# Reading a nanobody interface with XerD, swap by swap

The starting design is a nanobody (VHH) that sits against a mostly helical surface of the site-specific recombinase XerD from Lachnospiraceae. The target sequence may represent just one domain of that protein.

Target: MEDFIMYEEIFNQIRSAANKRNLKDSTIHAYCTSVAHFLNHTAKDIDALTTDDVDIFLTEKKLSGISPETYNHYHSGIRFFYKKILKKNWDDDDIPRMKRDRKLPTVT

Starting design: EVQLLESGGGLVQAGDSLRLSCAASGRTSRLGTVGWFRQAPGKEREFVAAIVLIIDIKYYADSVKGRFTISRDNAKNTVYLQMNSLKPEDTAIYYCAAQGFPGSFYYDLEEDYPYWGQGTQVTVSS

Predicted starting complex, target first:
Amino acid sequence: MEDFIMYEEIFNQIRSAANKRNLKDSTIHAYCTSVAHFLNHTAKDIDALTTDDVDIFLTEKKLSGISPETYNHYHSGIRFFYKKILKKNWDDDDIPRMKRDRKLPTVT
Amino acid sequence: EVQLLESGGGLVQAGDSLRLSCAASGRTSRLGTVGWFRQAPGKEREFVAAIVLIIDIKYYADSVKGRFTISRDNAKNTVYLQMNSLKPEDTAIYYCAAQGFPGSFYYDLEEDYPYWGQGTQVTVSS
């Protein structure tokens, strides 16, 4: 019971900040999902989070073979969380997005 | 393990309402998303509605928007699908499905739902 209360406050803050910016419910869902995966993986107190934690997480996701689209879902949601909720410094050059491939016919 | 049990299906006439229930039992403390899917005879199973439990965000297929409402009762570990203004085209087996926390980006893809109920029949006559 208390577990949901703790995460629920964080996700309510994300929803509130996203609603103020008129973001779609699908975007809010993607942001909340991204942050939930990040927090669950990192398992650190919110006050102890750094951008190194994000770099580690996103590097691991990239190495796991996720698509650029999925990677950028994580990146966008966690960036929003750091900048708008945590109010922490974020340097886009240190944590770049993943470039999308040209639309080539690919079958594996 | 999580178990899902649907109830509330039946035979009704066009224009009637029904409320489906999806009761969750077992290790339910960390469910993230509950969805409803349906399968009409001779058709592929399709997304109907979903609720992201943590922040109560609700999604609907275009074919049911304005007629169906998803909701929840945390005290009973139950999710509801209120179906109003039913049409013969709504005739299907309705399935409850769930994702664990933290859930998937894809709330409308059945392959992202590991937990499924047995289904309940809804039949809407003319």

Numbering is sequential along each chain and follows no antibody scheme. The binder's CDR2 lays a cluster of isoleucines against a target surface that includes Phe11, Ile28 and Cys32. CDR3 sets Phe101 beside them and extends Phe105 toward target His73 and Tyr74, while CDR1 reaches target Phe4 near the N-terminus.

All structures and outcomes here are computed predictions, untested by experiment. Each design is built from, and compared with, the best one so far, which I call the incumbent.

## 1. S104G

Binder Ser104, in CDR3, hydrogen bonds through its backbone to target His29. Once S104G is made, the predicted interaction is undermined, so the starting design remains the incumbent.

The nanobody settles in a different orientation, with Gly104 just grazing target His41. Glycine can still make backbone hydrogen bonds, so a change in the loop's preferred shape is the likelier cause.

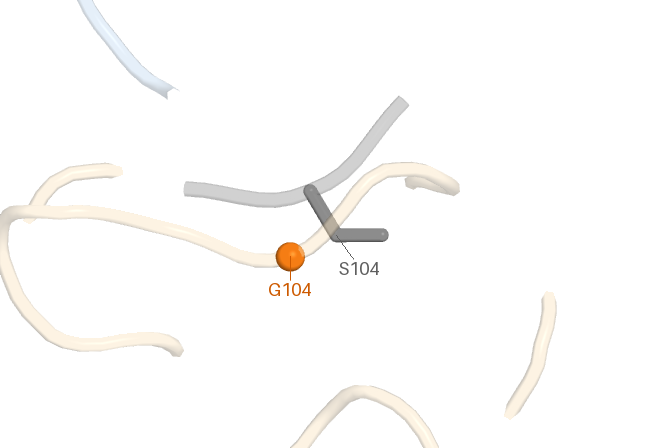
S104G with the old binder overlaid on the new pose, old side chain in gray and new in orange; target residues, blue in close-ups, are too distant to appear here. Each close-up shows one of several predicted models, with close polar atoms joined by dashes; the text counts only contacts that most of the models share.

## 2. F101Y

Phe101 in CDR3 rests against target Tyr7, Phe11 and Ala36. In summary, F101Y is a large predicted setback, and it is dropped.

No reliable binding arrangement emerges. The only addition is a hydroxyl, which suggests that this greasy patch lacks either the room or a hydrogen-bond partner for it.

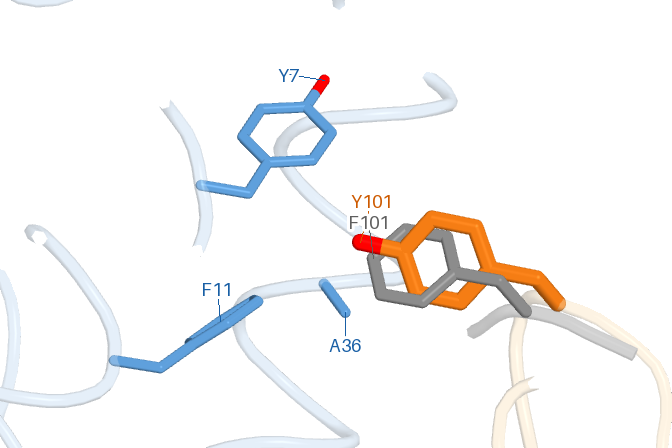
F101Y overlaid on the earlier pose, with target Tyr7, Phe11 and Ala36.

## 3. Y106G + Y107H

In CDR3, Tyr106 brushes target Glu69, Thr70 and His73, while binder Tyr107 leans on target His29. Carrying both swaps, the binder is severely impaired in predicted binding, so the tyrosines stay.

Its placement becomes uncertain. Removing one ring and making the other smaller and more polar could cost both packing and loop support, but the effects cannot be separated.

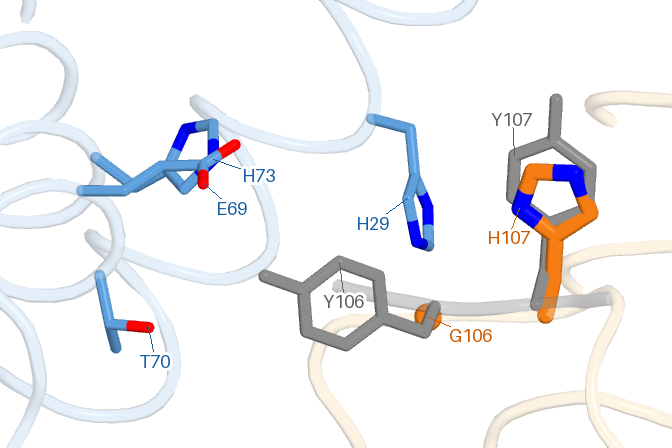
Y106G + Y107H overlaid on the earlier pose, with target His29, Glu69, Thr70 and His73.

## 4. I57Q

Ile57 in CDR2 lies against target Asp25 and Ile28. Placed in the incumbent, I57Q shifts predicted binding sharply for the worse and is discarded.

There is no trustworthy pose from which to read new contacts. A flexible, polar glutamine is probably a poor substitute for a branched hydrocarbon against target Ile28.

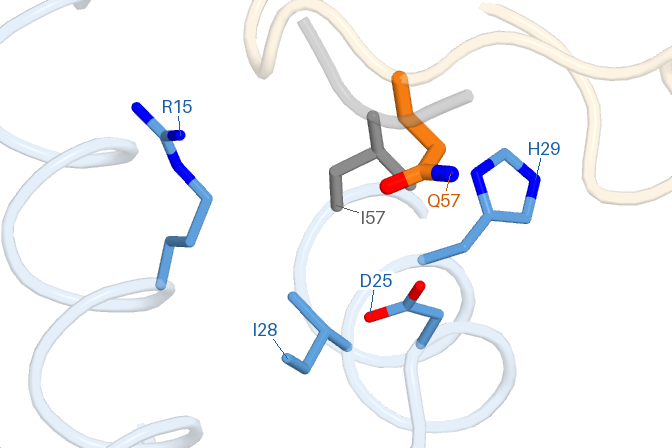
I57Q with target Arg15, Asp25, Ile28 and His29.

## 5. F105L

Phe105 in CDR3 nestles between two helical stretches of the target, with Ala30, Thr33 and Ser34 on one and Thr70, His73 and Tyr74 on the other. The F105L form is predicted to perform far worse than the incumbent and is set aside.

The binder relocates, bringing Leu105 against target Phe57, Glu60 and Lys61. Leucine is hydrophobic too, so the original site seems to need the size and flatness of a ring.

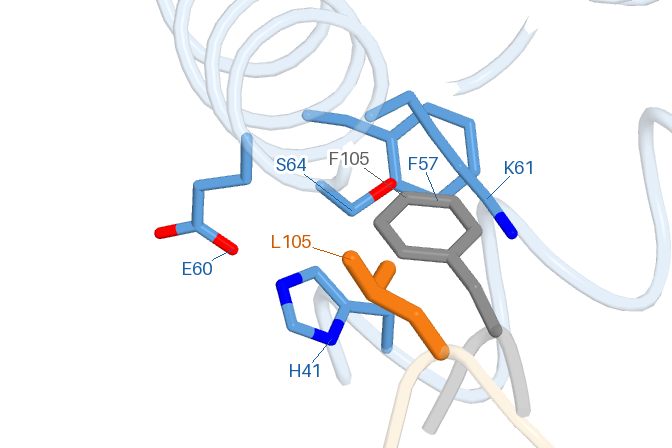
F105L with the old binder overlaid on the new pose, near target His41, Phe57, Glu60 and Lys61.

## 6. D56Q + F105K

Asp56 in CDR2 has no consistent target partner, whereas binder Phe105 fills the site between the helices. Together the swaps are expected to make the nanobody bind much worse, and neither is kept.

No dependable complex results. Burying a charged lysine in place of a ring is the obvious suspect, although D56Q may contribute.

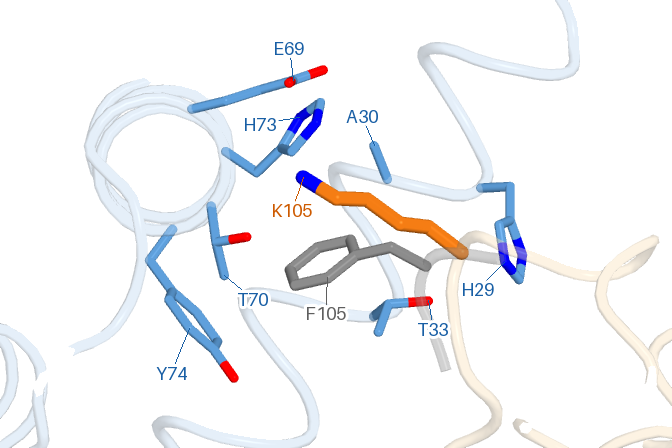
F105K overlaid on the earlier pose, with target residues including Ala30, Thr33, His73 and Tyr74.

## 7. Y59S + F105Y

Tyr59 in CDR2 rests on target Asp25 and hydrogen bonds to its backbone. Binder Phe105 has target Ser34 and Tyr74 among its neighbors. Once both swaps are made, the predicted interaction is roughly preserved, and the incumbent stands.

Binder Tyr105 keeps most of the ring's packing and hydrogen bonds to target Ser34 and the backbone of target Tyr74. Binder Ser59 makes no lasting contact. Elsewhere, binder Ile54 gains target Tyr7, binder Ile57 gains target His29, and binder Ser104 loses its hydrogen bond. Gains at 105 may offset losses at 59, though neither swap is tested alone.

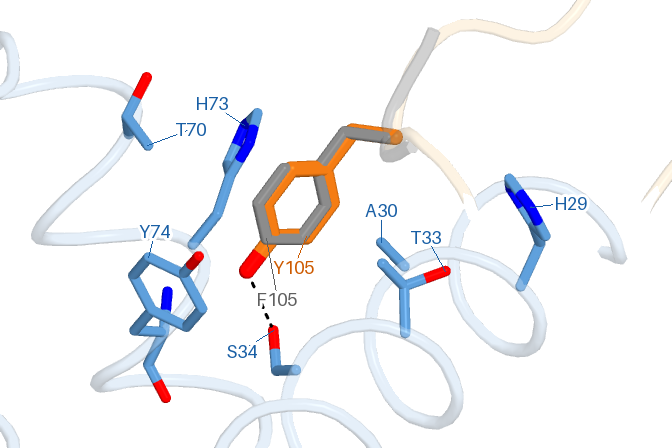
F105Y with target residues including Thr33, Ser34, His73 and Tyr74.

## 8. S104V

This swap puts a branched side chain on binder Ser104, whose backbone bonds to target His29. The predicted result is a major setback, so serine stays.

The binder cannot be placed with confidence. Valine restricts the backbone where glycine loosens it, and both fare poorly, so the loop may need something small and polar here.

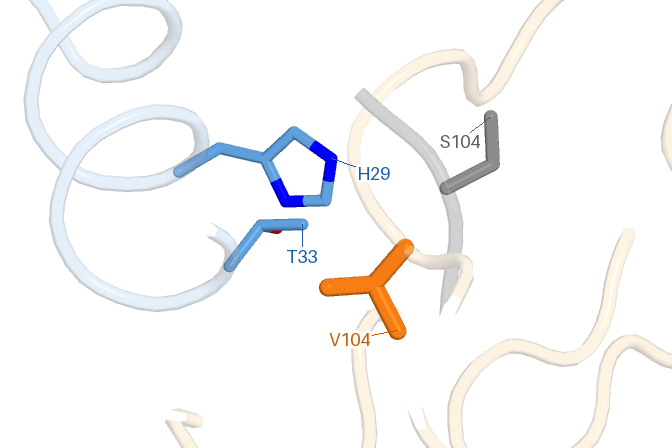
S104V overlaid on the earlier pose, with target His29 and Thr33.

## 9. S104T + Y106R

Both positions flank binder Phe105: the serine bonds to target His29, and the tyrosine skims target Glu69, Thr70 and His73. With this pair, modelled binding is greatly impaired, and the incumbent is unchanged.

No convincing pose appears, so nothing supports a salt bridge from the arginine to target Glu69. Threonine's branching, the lost ring or both could disturb CDR3.

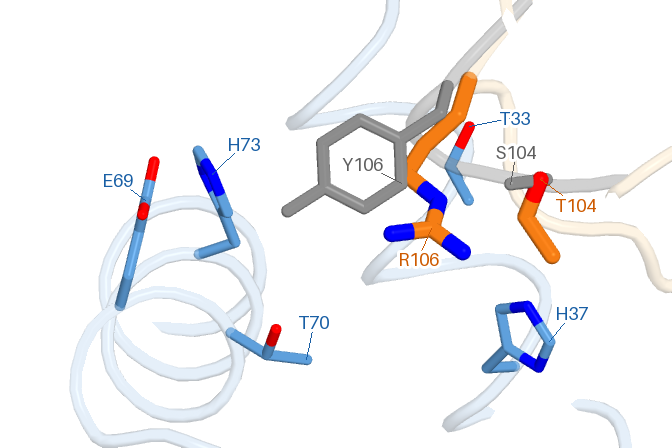
S104T + Y106R overlaid on the earlier pose, with target Thr33, His37, Glu69, Thr70 and His73.

## 10. V52I + F105L

Val52 in CDR2 touches target His29, and binder Phe105 bridges the helices bearing target Thr33 and His73. Placed in the incumbent, V52I + F105L leaves predicted binding about where it was, and the pair is not adopted.

The pose changes, however. Binder Ile52 meets target Asn40, and binder Leu105 meets target His41, Phe57, Glu60 and Lys61. Since F105L alone does far worse, V52I appears to compensate, perhaps by suiting this other arrangement. The tie does not show that leucine fits the original site.

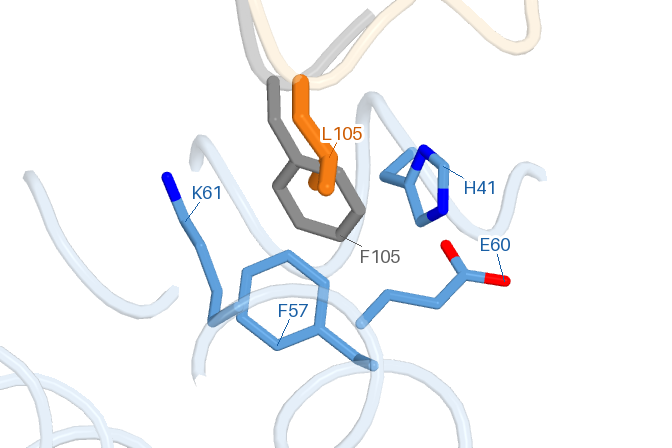
F105L with the old binder overlaid on the new pose, beside target His41, Phe57, Glu60 and Lys61.

## 11. I55R + G103L

Ile55 in CDR2 contacts target Phe11 and Cys32, and its backbone bonds to target Arg15. Gly103 in CDR3 makes a backbone hydrogen bond to target His37. This form is predicted to perform much worse than the incumbent and goes no further.

Its binding geometry is unresolved. Arginine would bring charge onto a hydrophobic patch near target Arg15, while leucine could strain the CDR3 backbone. Either might be enough.

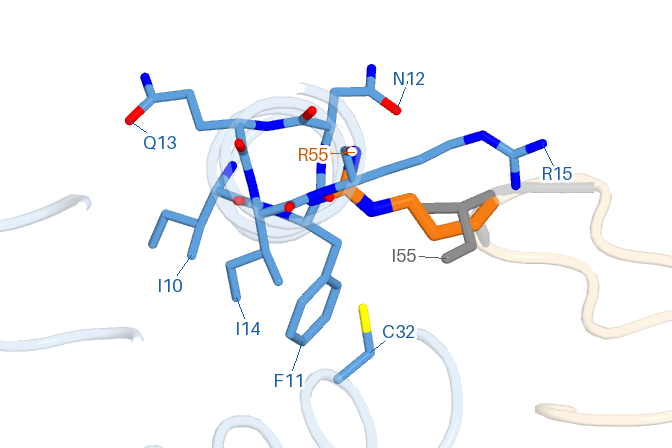
I55R overlaid on the earlier pose, with target residues including Phe11, Arg15 and Cys32.

## 12. I55R + Y59A

Both swaps fall in CDR2, where Ile55 covers target Phe11 and Cys32 and binder Tyr59 holds target Asp25. The pair is computed to make the nanobody bind far worse and is rejected.

Again no firm pose emerges. Arginine at 55 is common to this design and the previous one, which casts suspicion on it, but alanine also strips away the ring at 59.

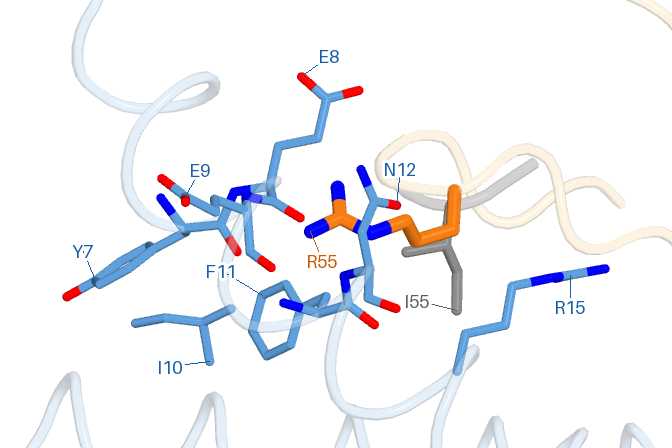
I55R overlaid on the earlier pose, with target residues including Tyr7, Glu8, Phe11 and Arg15.

## 13. Y106L

Binder Tyr106 makes only glancing contact with target Glu69, Thr70 and His73. Once Y106L is made, the predicted interaction is badly undermined, so tyrosine is retained.

The complex is no longer well defined, a loss that such light contacts do not explain. The tyrosine may help hold CDR3 in shape.

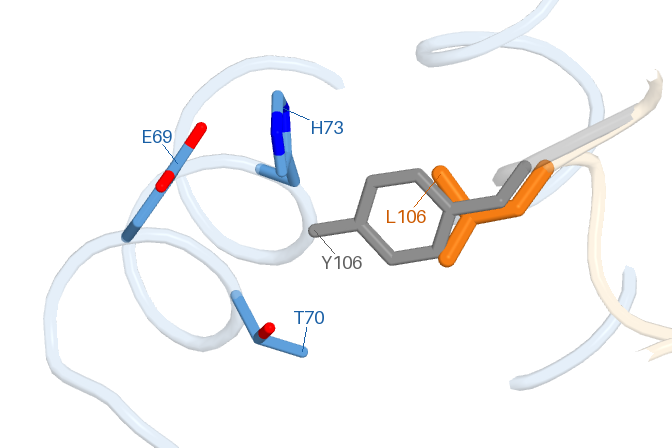
Y106L overlaid on the earlier pose, with target Glu69, Thr70 and His73.

## 14. Y59H

Here a smaller ring replaces binder Tyr59, which both touches and hydrogen bonds to target Asp25. In short, Y59H is a large predicted setback and is not carried forward.

No reliable placement is found. Histidine may be too short to reproduce those contacts, but serine is tolerated alongside F105Y, so the cost of losing them probably depends on the rest of the interface.

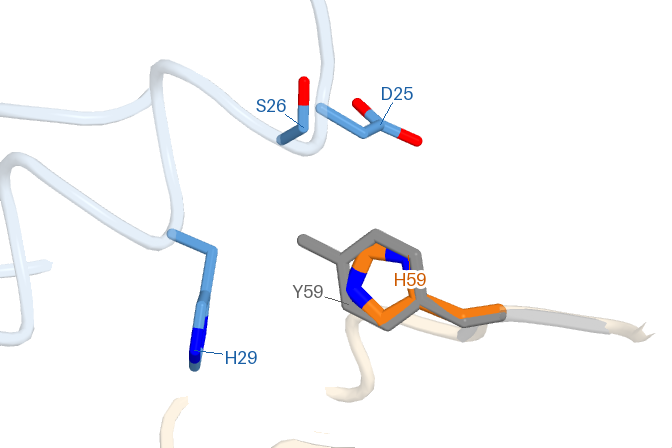
Y59H overlaid on the earlier pose, with target Asp25, Ser26 and His29.

## 15. V52L

Binder Val52 sits against target His29. Carrying V52L, the nanobody is impaired in predicted binding relative to the incumbent, which stays.

It adopts another pose, with Leu52 on target His37. Both designs that enlarge this residue reposition the binder, hinting at limited room, although the isoleucine version also carries F105L.

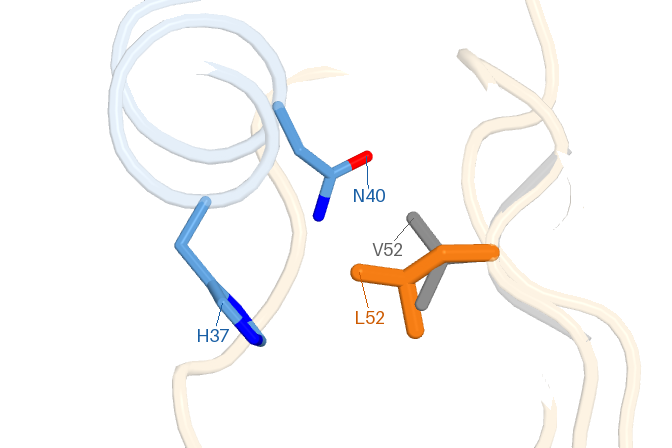
V52L with the old binder overlaid on the new pose, near target His37 and Asn40.

## 16. G103A

This swap adds a methyl group to binder Gly103, whose backbone bonds to target His37. In the incumbent, G103A shifts modelled binding steeply downward, so glycine stays.

No credible pose remains. When even alanine is this costly, the loop probably needs a backbone conformation or tight fit that favors glycine, consistent with the design containing G103L.

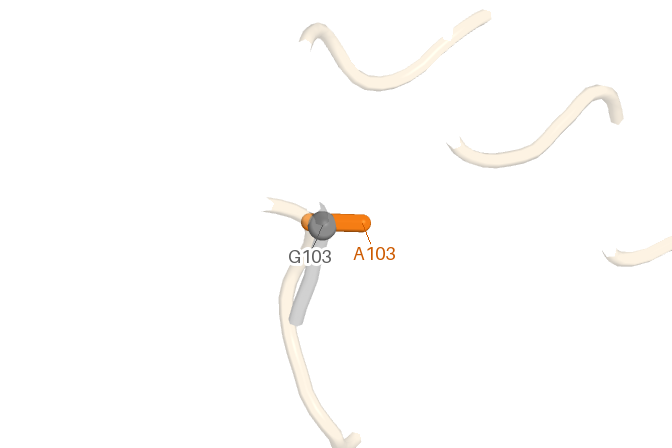
G103A overlaid on the earlier pose, with no target residue near enough to draw.

## 17. I57E + Y106F

Binder Ile57 rests on target Asp25 and Ile28, while binder Tyr106 grazes the region around target Thr70. The doubly swapped form is predicted to perform far worse than the incumbent and is dropped.

Its position on the target is uncertain. Glutamate would replace hydrophobic packing with a negative charge beside target Asp25, a plausible problem given I57Q. The missing tyrosine hydroxyl could matter too.

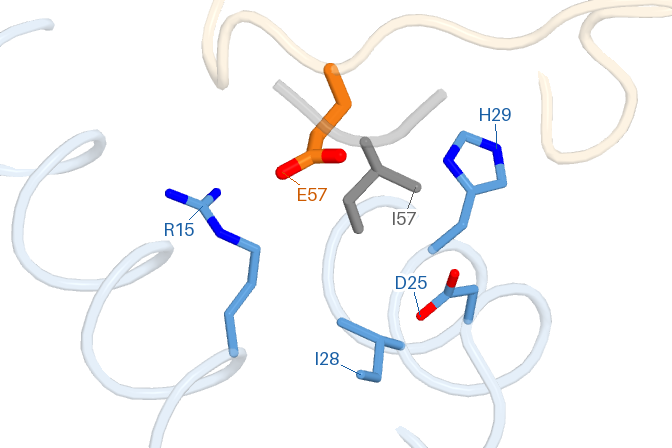
I57E with target Arg15, Asp25, Ile28 and His29.

## 18. R30S

Arg30 in CDR1 lies against target Phe4. R30S is predicted to make the nanobody bind better, and this design becomes the incumbent.

Binder Ser30 has no persistent contact, but the interface adjusts around target His29. Binder Ile55 and Ile57 now press against that histidine, and binder Tyr59 hydrogen bonds to it in place of target Asp25. The backbone bond from binder Ser104 disappears. Removing a bulky, charged side chain may let CDR2 seat more snugly.

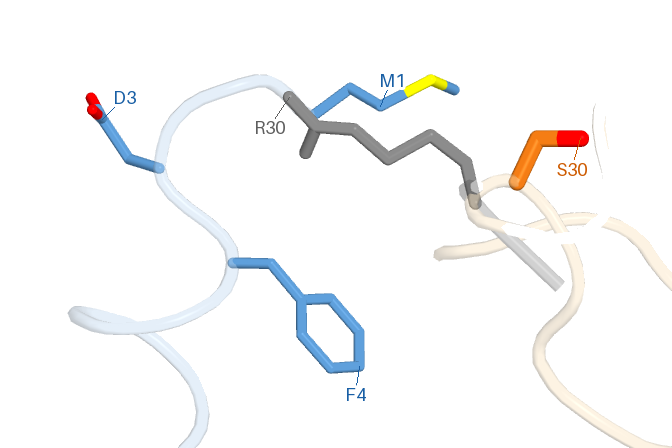
R30S with target Met1, Asp3 and Phe4.

## 19. S29I + I54Y

In the R30S incumbent, Ser29 in CDR1 has no stable target contact, and Ile54 in CDR2 touches target Phe4, Tyr7, Glu8 and Phe11. Once both swaps are made, the predicted interaction is strengthened, and both are carried forward.

Binder Tyr54 lies against target Phe4, Phe11 and Cys32 and hydrogen bonds to target Thr33. Binder Ser30 now bonds to the backbones of target Met1 and Asp3, and binder Phe101 gains target Phe4. Tyrosine plausibly suits a hydrophobic patch with a polar partner at its edge. Binder Ile29 makes no regular contact but could influence CDR1's shape, so the credit belongs to the pair.

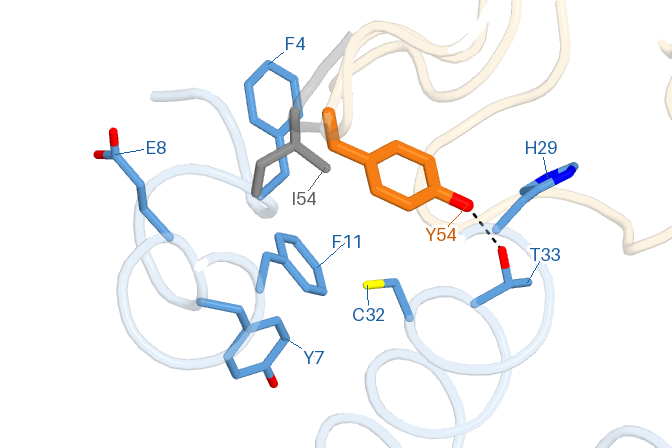
I54Y with target residues including Phe4, Phe11, Cys32 and Thr33.

## What this target wants from a binder

The best design overall is S29I + R30S + I54Y. It is predicted to bind far better than the start, with a confidently modelled interface.

Final design: EVQLLESGGGLVQAGDSLRLSCAASGRTISLGTVGWFRQAPGKEREFVAAIVLYIDIKYYADSVKGRFTISRDNAKNTVYLQMNSLKPEDTAIYYCAAQGFPGSFYYDLEEDYPYWGQGTQVTVSS

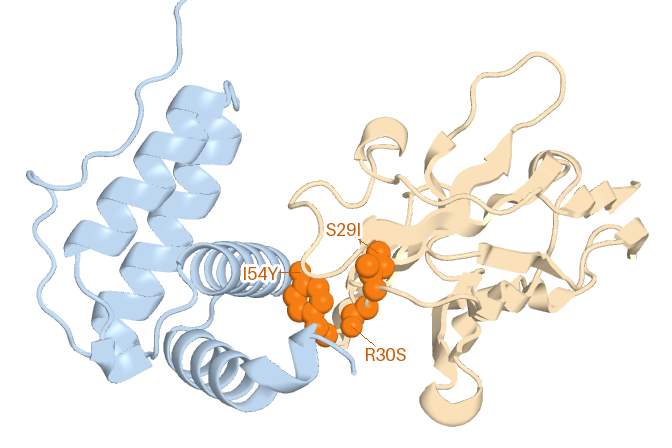
The whole final complex, with the target pale blue, the binder pale orange and the side chains that differ from the start as orange spheres.

The predictions favor hydrophobic cover over target Phe4, Tyr7, Phe11 and Cys32, supplied by binder Tyr54, Ile55 and Phe101. Around target Ile28 and His29, they favor compact Val52, nonpolar Ile57 and hydrogen-bonding Tyr59 on the binder. Near the target's N-terminus, serine is preferred to arginine at binder position 30.

In CDR3, the favored pose uses an aromatic ring at 105 between the target helices, with binder Pro102 against target Ala36 and His37. Binder Gly103, Ser104 and Tyr106 are best retained, probably in part for loop shape, and that tyrosine ends up hydrogen bonded to target Thr70.

The predictions disfavor a hydroxyl at binder position 101, a polar residue at 57, leucine at 52 and any side chain at 103. Charges at 55 and 105 also look unfavorable, though that evidence comes only from paired swaps. Tyrosine appears to fit as a replacement where it finds a hydrogen-bond partner, as it does at 54 and 105.